# Side-chain swaps in a minibinder against a DUF2599 protein

The target is a DUF2599 domain-containing protein from Gardnerella vaginalis, or possibly one domain of it. Its site spans helices, strands and loops, mixing nonpolar patches with basic side chains.

Target sequence: MTSSQIDSWVNDPKQNIYGHSREDVIAYLRANYNPSYSFMSESKSSTWSNRWFSSGKWINRSGLVSLSLMPTDWVTVPHAAHATGPKAWETVKSRFGNDKEWRKYPWADESMLGQFKCHVGYGKLKVPYNLEPSREHFNPITCN

Starting binder, a helical design of 64 residues: SEVEEFVKGMSLEDLKILARDKFADTVELIEAYANGDNSPEMWNQIKESLEILEELLEIVEERQ

Co-folded model of the target and the binder:
């Protein structure tokens, strides 16, 4: 999907995907979605999970390598940012911080933490948490 | 609403950026579902994501 197609979709309620069946929504997005948003192959077996994240994996998101994390309520509940955010971050960095995708960029420790904190501020409004190591600086609106 | 309260200080330009980004989040969830991650929990995440996106689009329309 090009930037122009995104603008058109956002400003046209007729492209609203509410009110369609699950299958209709999938068909609509596949027909109108740019294949550059292609996802890495995923297995349903043995995914990383803990108290704070129900899944975590590297994907390709719009041509960029992205760490996709699905947070649990332990991370997304409004008062959790001060109490659980640092603990949740420790588990992310412990599991993924030595991966080649992360180590490729000298800024990744700082940038990934910044993107993570940005997502925590949105809570449930912006999930999954996508953290992209190639981004030295990120947009605070998108957290990428 | 919770979404409206969260975005009430946001400019229209930034709100449109957020809506486009939320659309991308929703697509990620739907594609995961289509590729075998089809638990009831994932469906609930898609449903919630669509509800948030609809509310963002309604707020954009109201502010235009």

All structures and binding outcomes here are computed rather than measured.

Initially, the binder's second helix sets Asp21, Asp25 and Glu28 against the region around target Arg61 and Lys126, while binder Phe6, Ile17 and Leu18 cover nonpolar surface. Each variant is built on the current lead, the best design so far.

## 1. S39T

Benchmarked against the starting design, the S39T variant ranks about equally for predicted binding and is not kept. Neither serine nor threonine holds a lasting contact from this binder loop. The binder shifts and its Asp37 gains a salt bridge to target Lys57, without evident benefit.

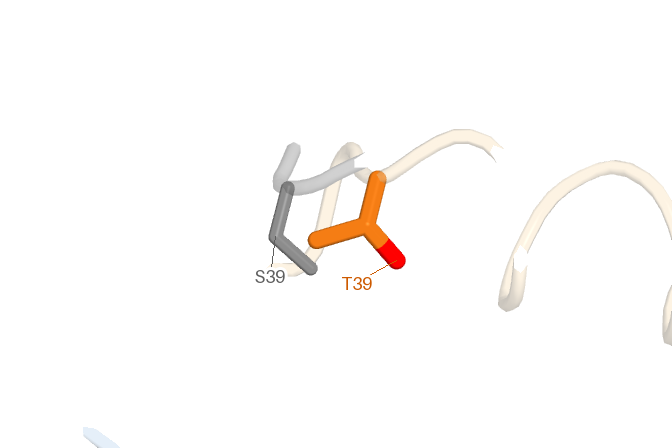
S39T, with the old side chain gray and the new one orange; target residues, blue in close-ups, are too distant to appear here. Here and below, any dashes link polar atoms that lie close in one sampled model; only those that persist from model to model count as bonds in the text.

## 2. D25L

Carrying D25L, the modelled complex appears less stable than the current lead. Binder Asp25, in helix 2, forms salt bridges with target Arg61 and Lys126 and rests against Val127. Leucine cannot pair with those charges, which may explain why the binder has no reliable placement.

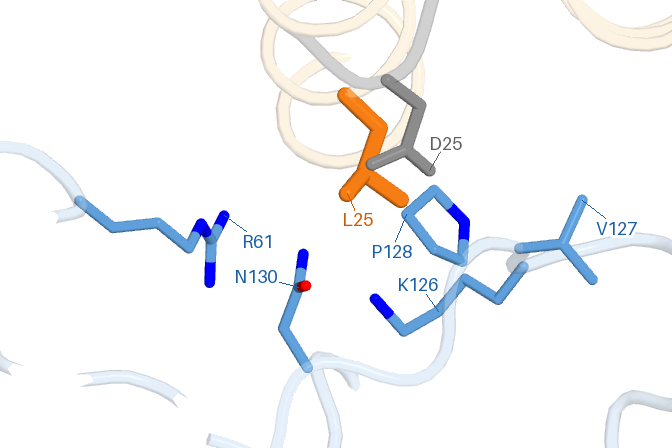
D25L beside target Arg61, Lys126 and Val127.

## 3. D25W

D25W, placed in the current lead, shifts predicted binding very unfavorably. The binder's position is again uncertain. Tryptophan removes the same charge as leucine, and its bulk probably compounds the loss.

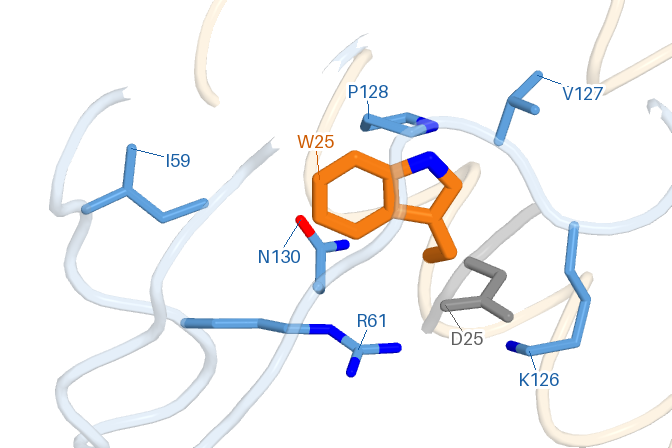
D25W among target Ile59, Arg61 and Lys126.

## 4. L18K

Against the current lead, the L18K variant ranks lower for predicted binding. Binder Leu18, in helix 2, lies against target Tyr122, whereas the lysine variant finds no dependable pose. A charged side chain seems a poor cover for this aromatic surface.

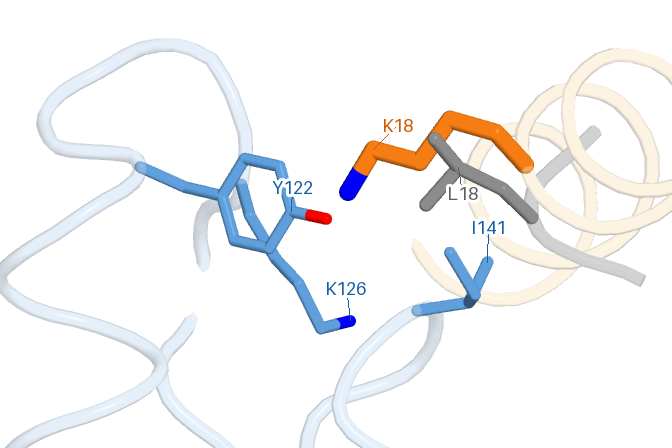
L18K near target Tyr122, Lys126 and Ile141.

## 5. I17K

With I17K, the computed complex appears less stable than the current lead. Binder Ile17, also in helix 2, nestles against target Ile141. Lysine only grazes target Asn139 and Thr142 in a shifted pose, suggesting that the lost hydrophobic contact matters.

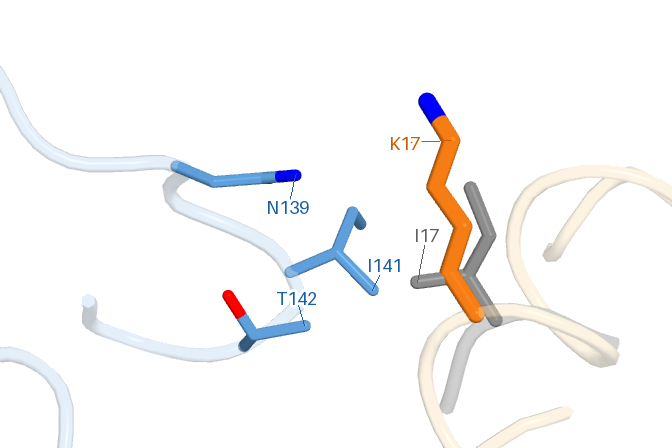
I17K with target Asn139, Ile141 and Thr142.

## 6. M10H, W43Y, L53W and E61I

Together, M10H, W43Y, L53W and E61I shift predicted binding unfavorably. In helix 3, binder position 53 exchanges target Trp9 for Val25, Tyr43 brushes target Arg30, and position 61 stays uninvolved. The binder's loop position 10 loses its faint contact with target Tyr122 and Ile141, although binder Leu18 gains Ile141. The larger Trp53 may drive the accompanying change of pose, but no swap is isolated.

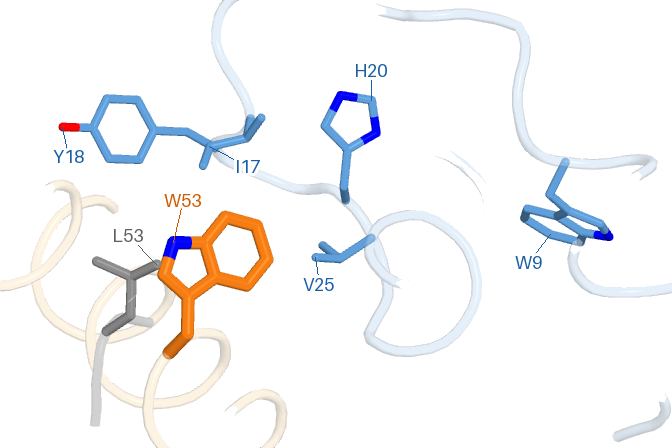
L53W among target Trp9, Tyr18 and Val25.

## 7. A19Y, K22R, N38F and E54L

The variant combining A19Y, K22R, N38F and E54L ranks below the current lead for predicted binding. Binder Lys22, in helix 2, hydrogen-bonds to the backbone of target Leu125; arginine instead lies against target Lys126, where like charges may repel. The other swapped positions lack stable contacts before and after. As the pose moves, binder Asp21 loses target Arg61, and binder Glu28 trades target Ser68 and Pro128 for Ser62. New packing by binder Val3 and Met10 apparently fails to compensate.

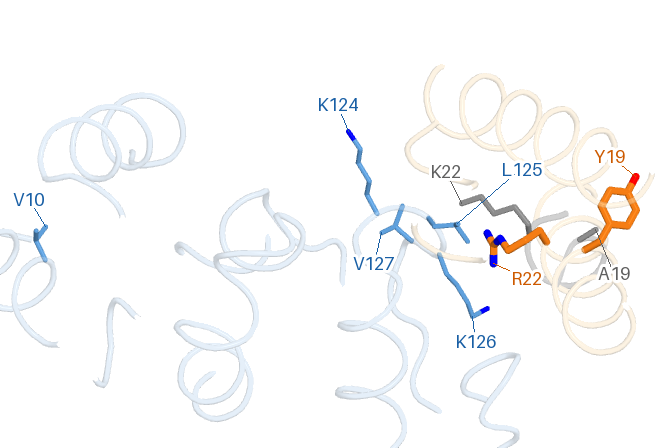
K22R and A19Y with target Lys124, Leu125 and Lys126.

## 8. E28D

Carrying E28D, the modelled complex appears far less stable than the current lead. From helix 2, binder Glu28 pairs with target Arg61, hydrogen-bonds to Ser68 and Asn130, and fits against Ile59 and Pro128. Aspartate keeps the charge but yields no trustworthy pose. Being one methylene shorter, it probably cannot reach these partners together.

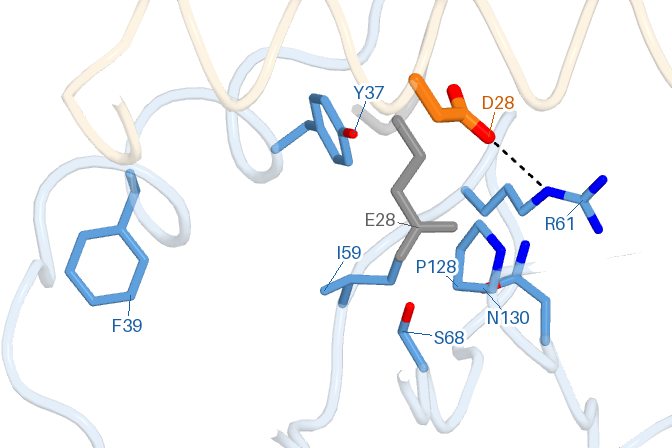
E28D among target Ile59, Arg61, Ser68, Pro128 and Asn130.

## 9. L29R, L57E, E61D and Q64T

L29R, L57E, E61D and Q64T together shift predicted binding sharply for the worse, leaving the pose unresolved. In the current lead, Leu29 of helix 2 meets target Pro128, binder Leu57 skims target Trp9, and binder positions 61 and 64 hold no contact. Arginine against nonpolar surface is a plausible cause, though the other swaps may contribute.

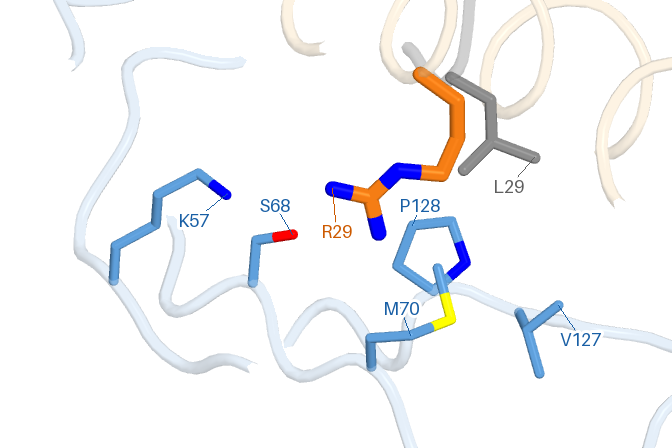
L29R, laid onto the earlier design's pose, near target Lys57, Met70 and Pro128.

## 10. E54Q

Benchmarked against the current lead, the E54Q variant ranks higher for predicted binding and replaces it. Binder Glu54, in helix 3, has no persistent partner, while glutamine lightly touches target Gln5 and Gln15 in a shifted pose. Removing a negative charge may help, but such faint contacts do not explain the gain.

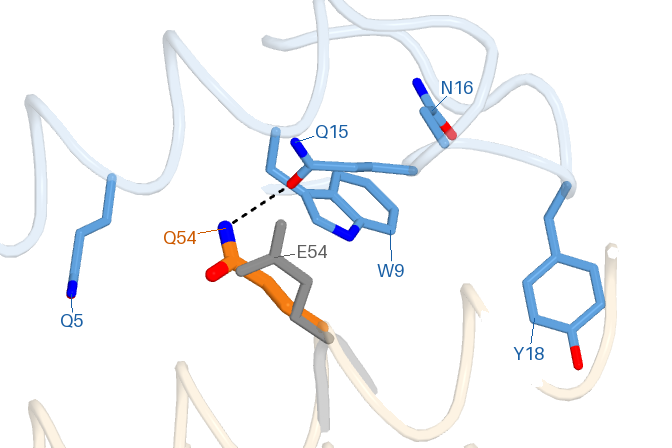
E54Q near target Gln5, Trp9 and Gln15.

## 11. A24Q

With A24Q, the computed complex appears far less stable than the current lead, which now includes Gln54. Binder Ala24 makes no steady contact, yet glutamine leaves the pose uncertain. Lost contacts cannot explain this; perhaps a longer side chain crowds helix 2 beside binder Asp25.

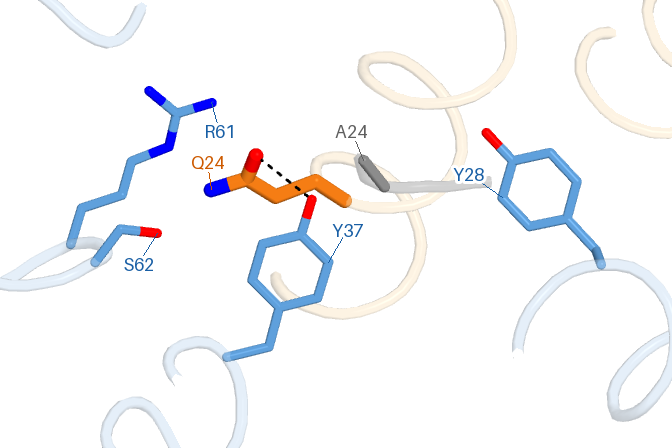
A24Q with target Tyr28, Tyr37, Arg61 and Ser62.

## 12. F23K

F23K, placed in the current lead, shifts predicted binding very favorably and is carried forward. Binder Phe23, in helix 2, by now rests on target Tyr28 and Leu29, whereas lysine scarcely reaches target Tyr33. The binder resettles, bringing its Val27, Tyr33 and Ala34 against target Tyr37, Ile26 and Arg30, respectively. The gain probably comes from this broader packing, which the phenyl ring may have obstructed.

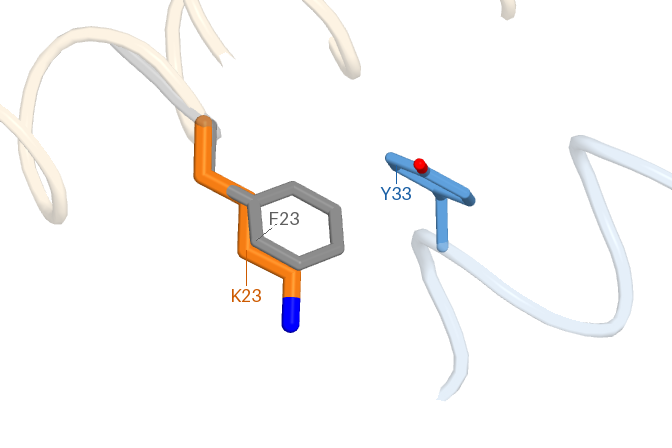
F23K beside target Tyr33, with the old binder laid onto the new pose.

## 13. M10I, K23L, E28A and K47R

The variant with M10I, K23L, E28A and K47R ranks far below the current lead for predicted binding. Binder Ala28 loses glutamate's polar network and merely grazes target Ile59. Binder Leu23 meets target Tyr28, Arg47 leaves target Trp9 to brush Gln15, and Ile10 holds no contact. The pose shifts, separating binder Ile17 and Leu18 from target Ile141 and Tyr122. Given the E28D result, E28A is the likeliest cause, although it is not isolated.

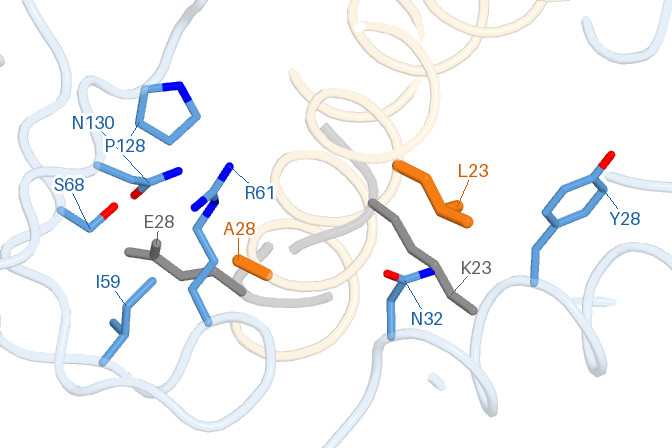
E28A and K23L with target Tyr28, Ile59, Arg61 and Asn130.

## 14. M10F, A32M, P40E and K47Q

Carrying M10F, A32M, P40E and K47Q, the modelled complex appears more stable than the current lead, and all four swaps are kept. Binder Phe10 settles onto target Ile141, which methionine only skimmed, and Glu40 in helix 3 turns a glancing contact with target Arg22 into a salt bridge. Binder Met32 newly brushes target Ser55, Met70 and Pro128, while Gln47 loosens the contact with target Trp9. Binder Leu29 also gains target Met70, and Gln54 hydrogen-bonds to target Asp7. Added packing and charge pairing may both help, but the credit belongs to the set.

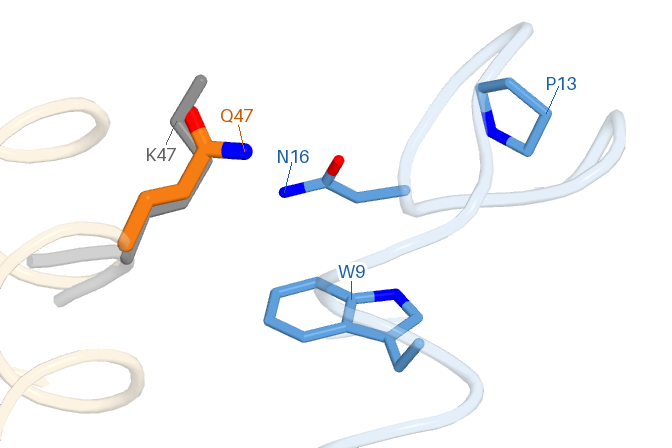
K47Q near target Trp9, Pro13 and Asn16.

## 15. D14L

D14L, introduced into the current lead, shifts predicted binding unfavorably. Both side chains lie against target Ile141 from helix 2, so the local contact does not explain the decline. Farther along, binder Asp25 loses its salt bridge to target Lys126, Asp21 loses target Thr142, and Lys22 switches from the backbone of target Leu125 to that of Lys124. These changes may outweigh new contacts by binder Asp25 and Met32.

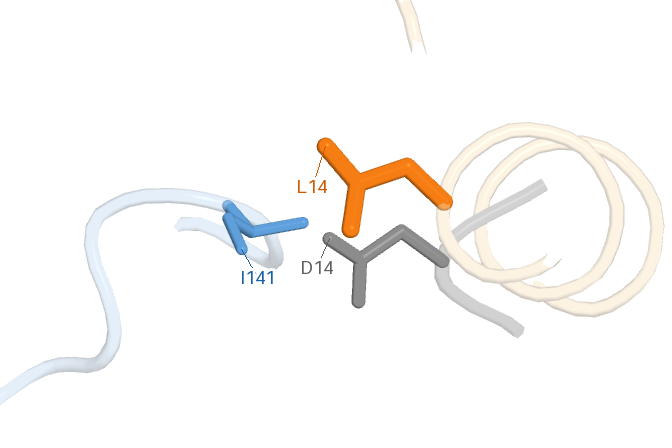
D14L beside target Ile141.

## 16. M32V

Against the current lead, the M32V variant ranks lower for predicted binding. Binder Met32, in helix 2, lightly spans target Ser55, Met70 and Pro128, while valine only grazes target Lys57. Valine's shorter reach and weaker helix preference could both contribute.

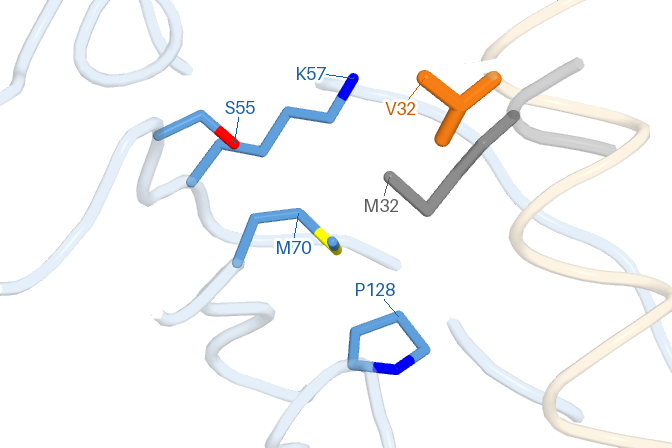
M32V among target Ser55, Lys57, Met70 and Pro128.

## The resulting design and what the target favors

The best design is variant 14, which carries M10F, F23K, A32M, P40E, K47Q and E54Q. Its predicted binding is far better than the starting design's, and its interface is modelled with confidence.

Final sequence: SEVEEFVKGFSLEDLKILARDKKADTVELIEMYANGDNSEEMWNQIQESLEILQELLEIVEERQ

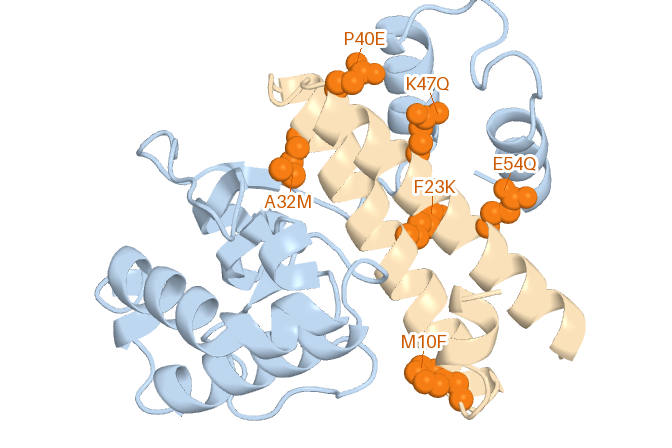
The whole final complex, with the target pale blue, the binder pale orange and side chains that differ from the start as orange spheres.

The predictions favor an acidic center on binder helix 2: aspartate at 25 for target Arg61 and Lys126, and the full reach of glutamate at 28 for target Ser68 and Asn130. Around it, they favor nonpolar residues at binder positions 17 and 18, against target Ile141 and Tyr122, and methionine over valine at 32. Lysine is preferred to phenylalanine at 23, and glutamine to glutamate at 54. Binder Phe10, Lys22, Leu29 and Glu40 have support only from combined swaps, as does Trp43, which finally packs broadly around target Trp9 and Val25.

The predictions disfavor hydrophobic replacements for the binder's aspartates at 14 and 25, a shorter side chain at 28, lysine at 17 or 18, and glutamine in place of the small alanine at 24.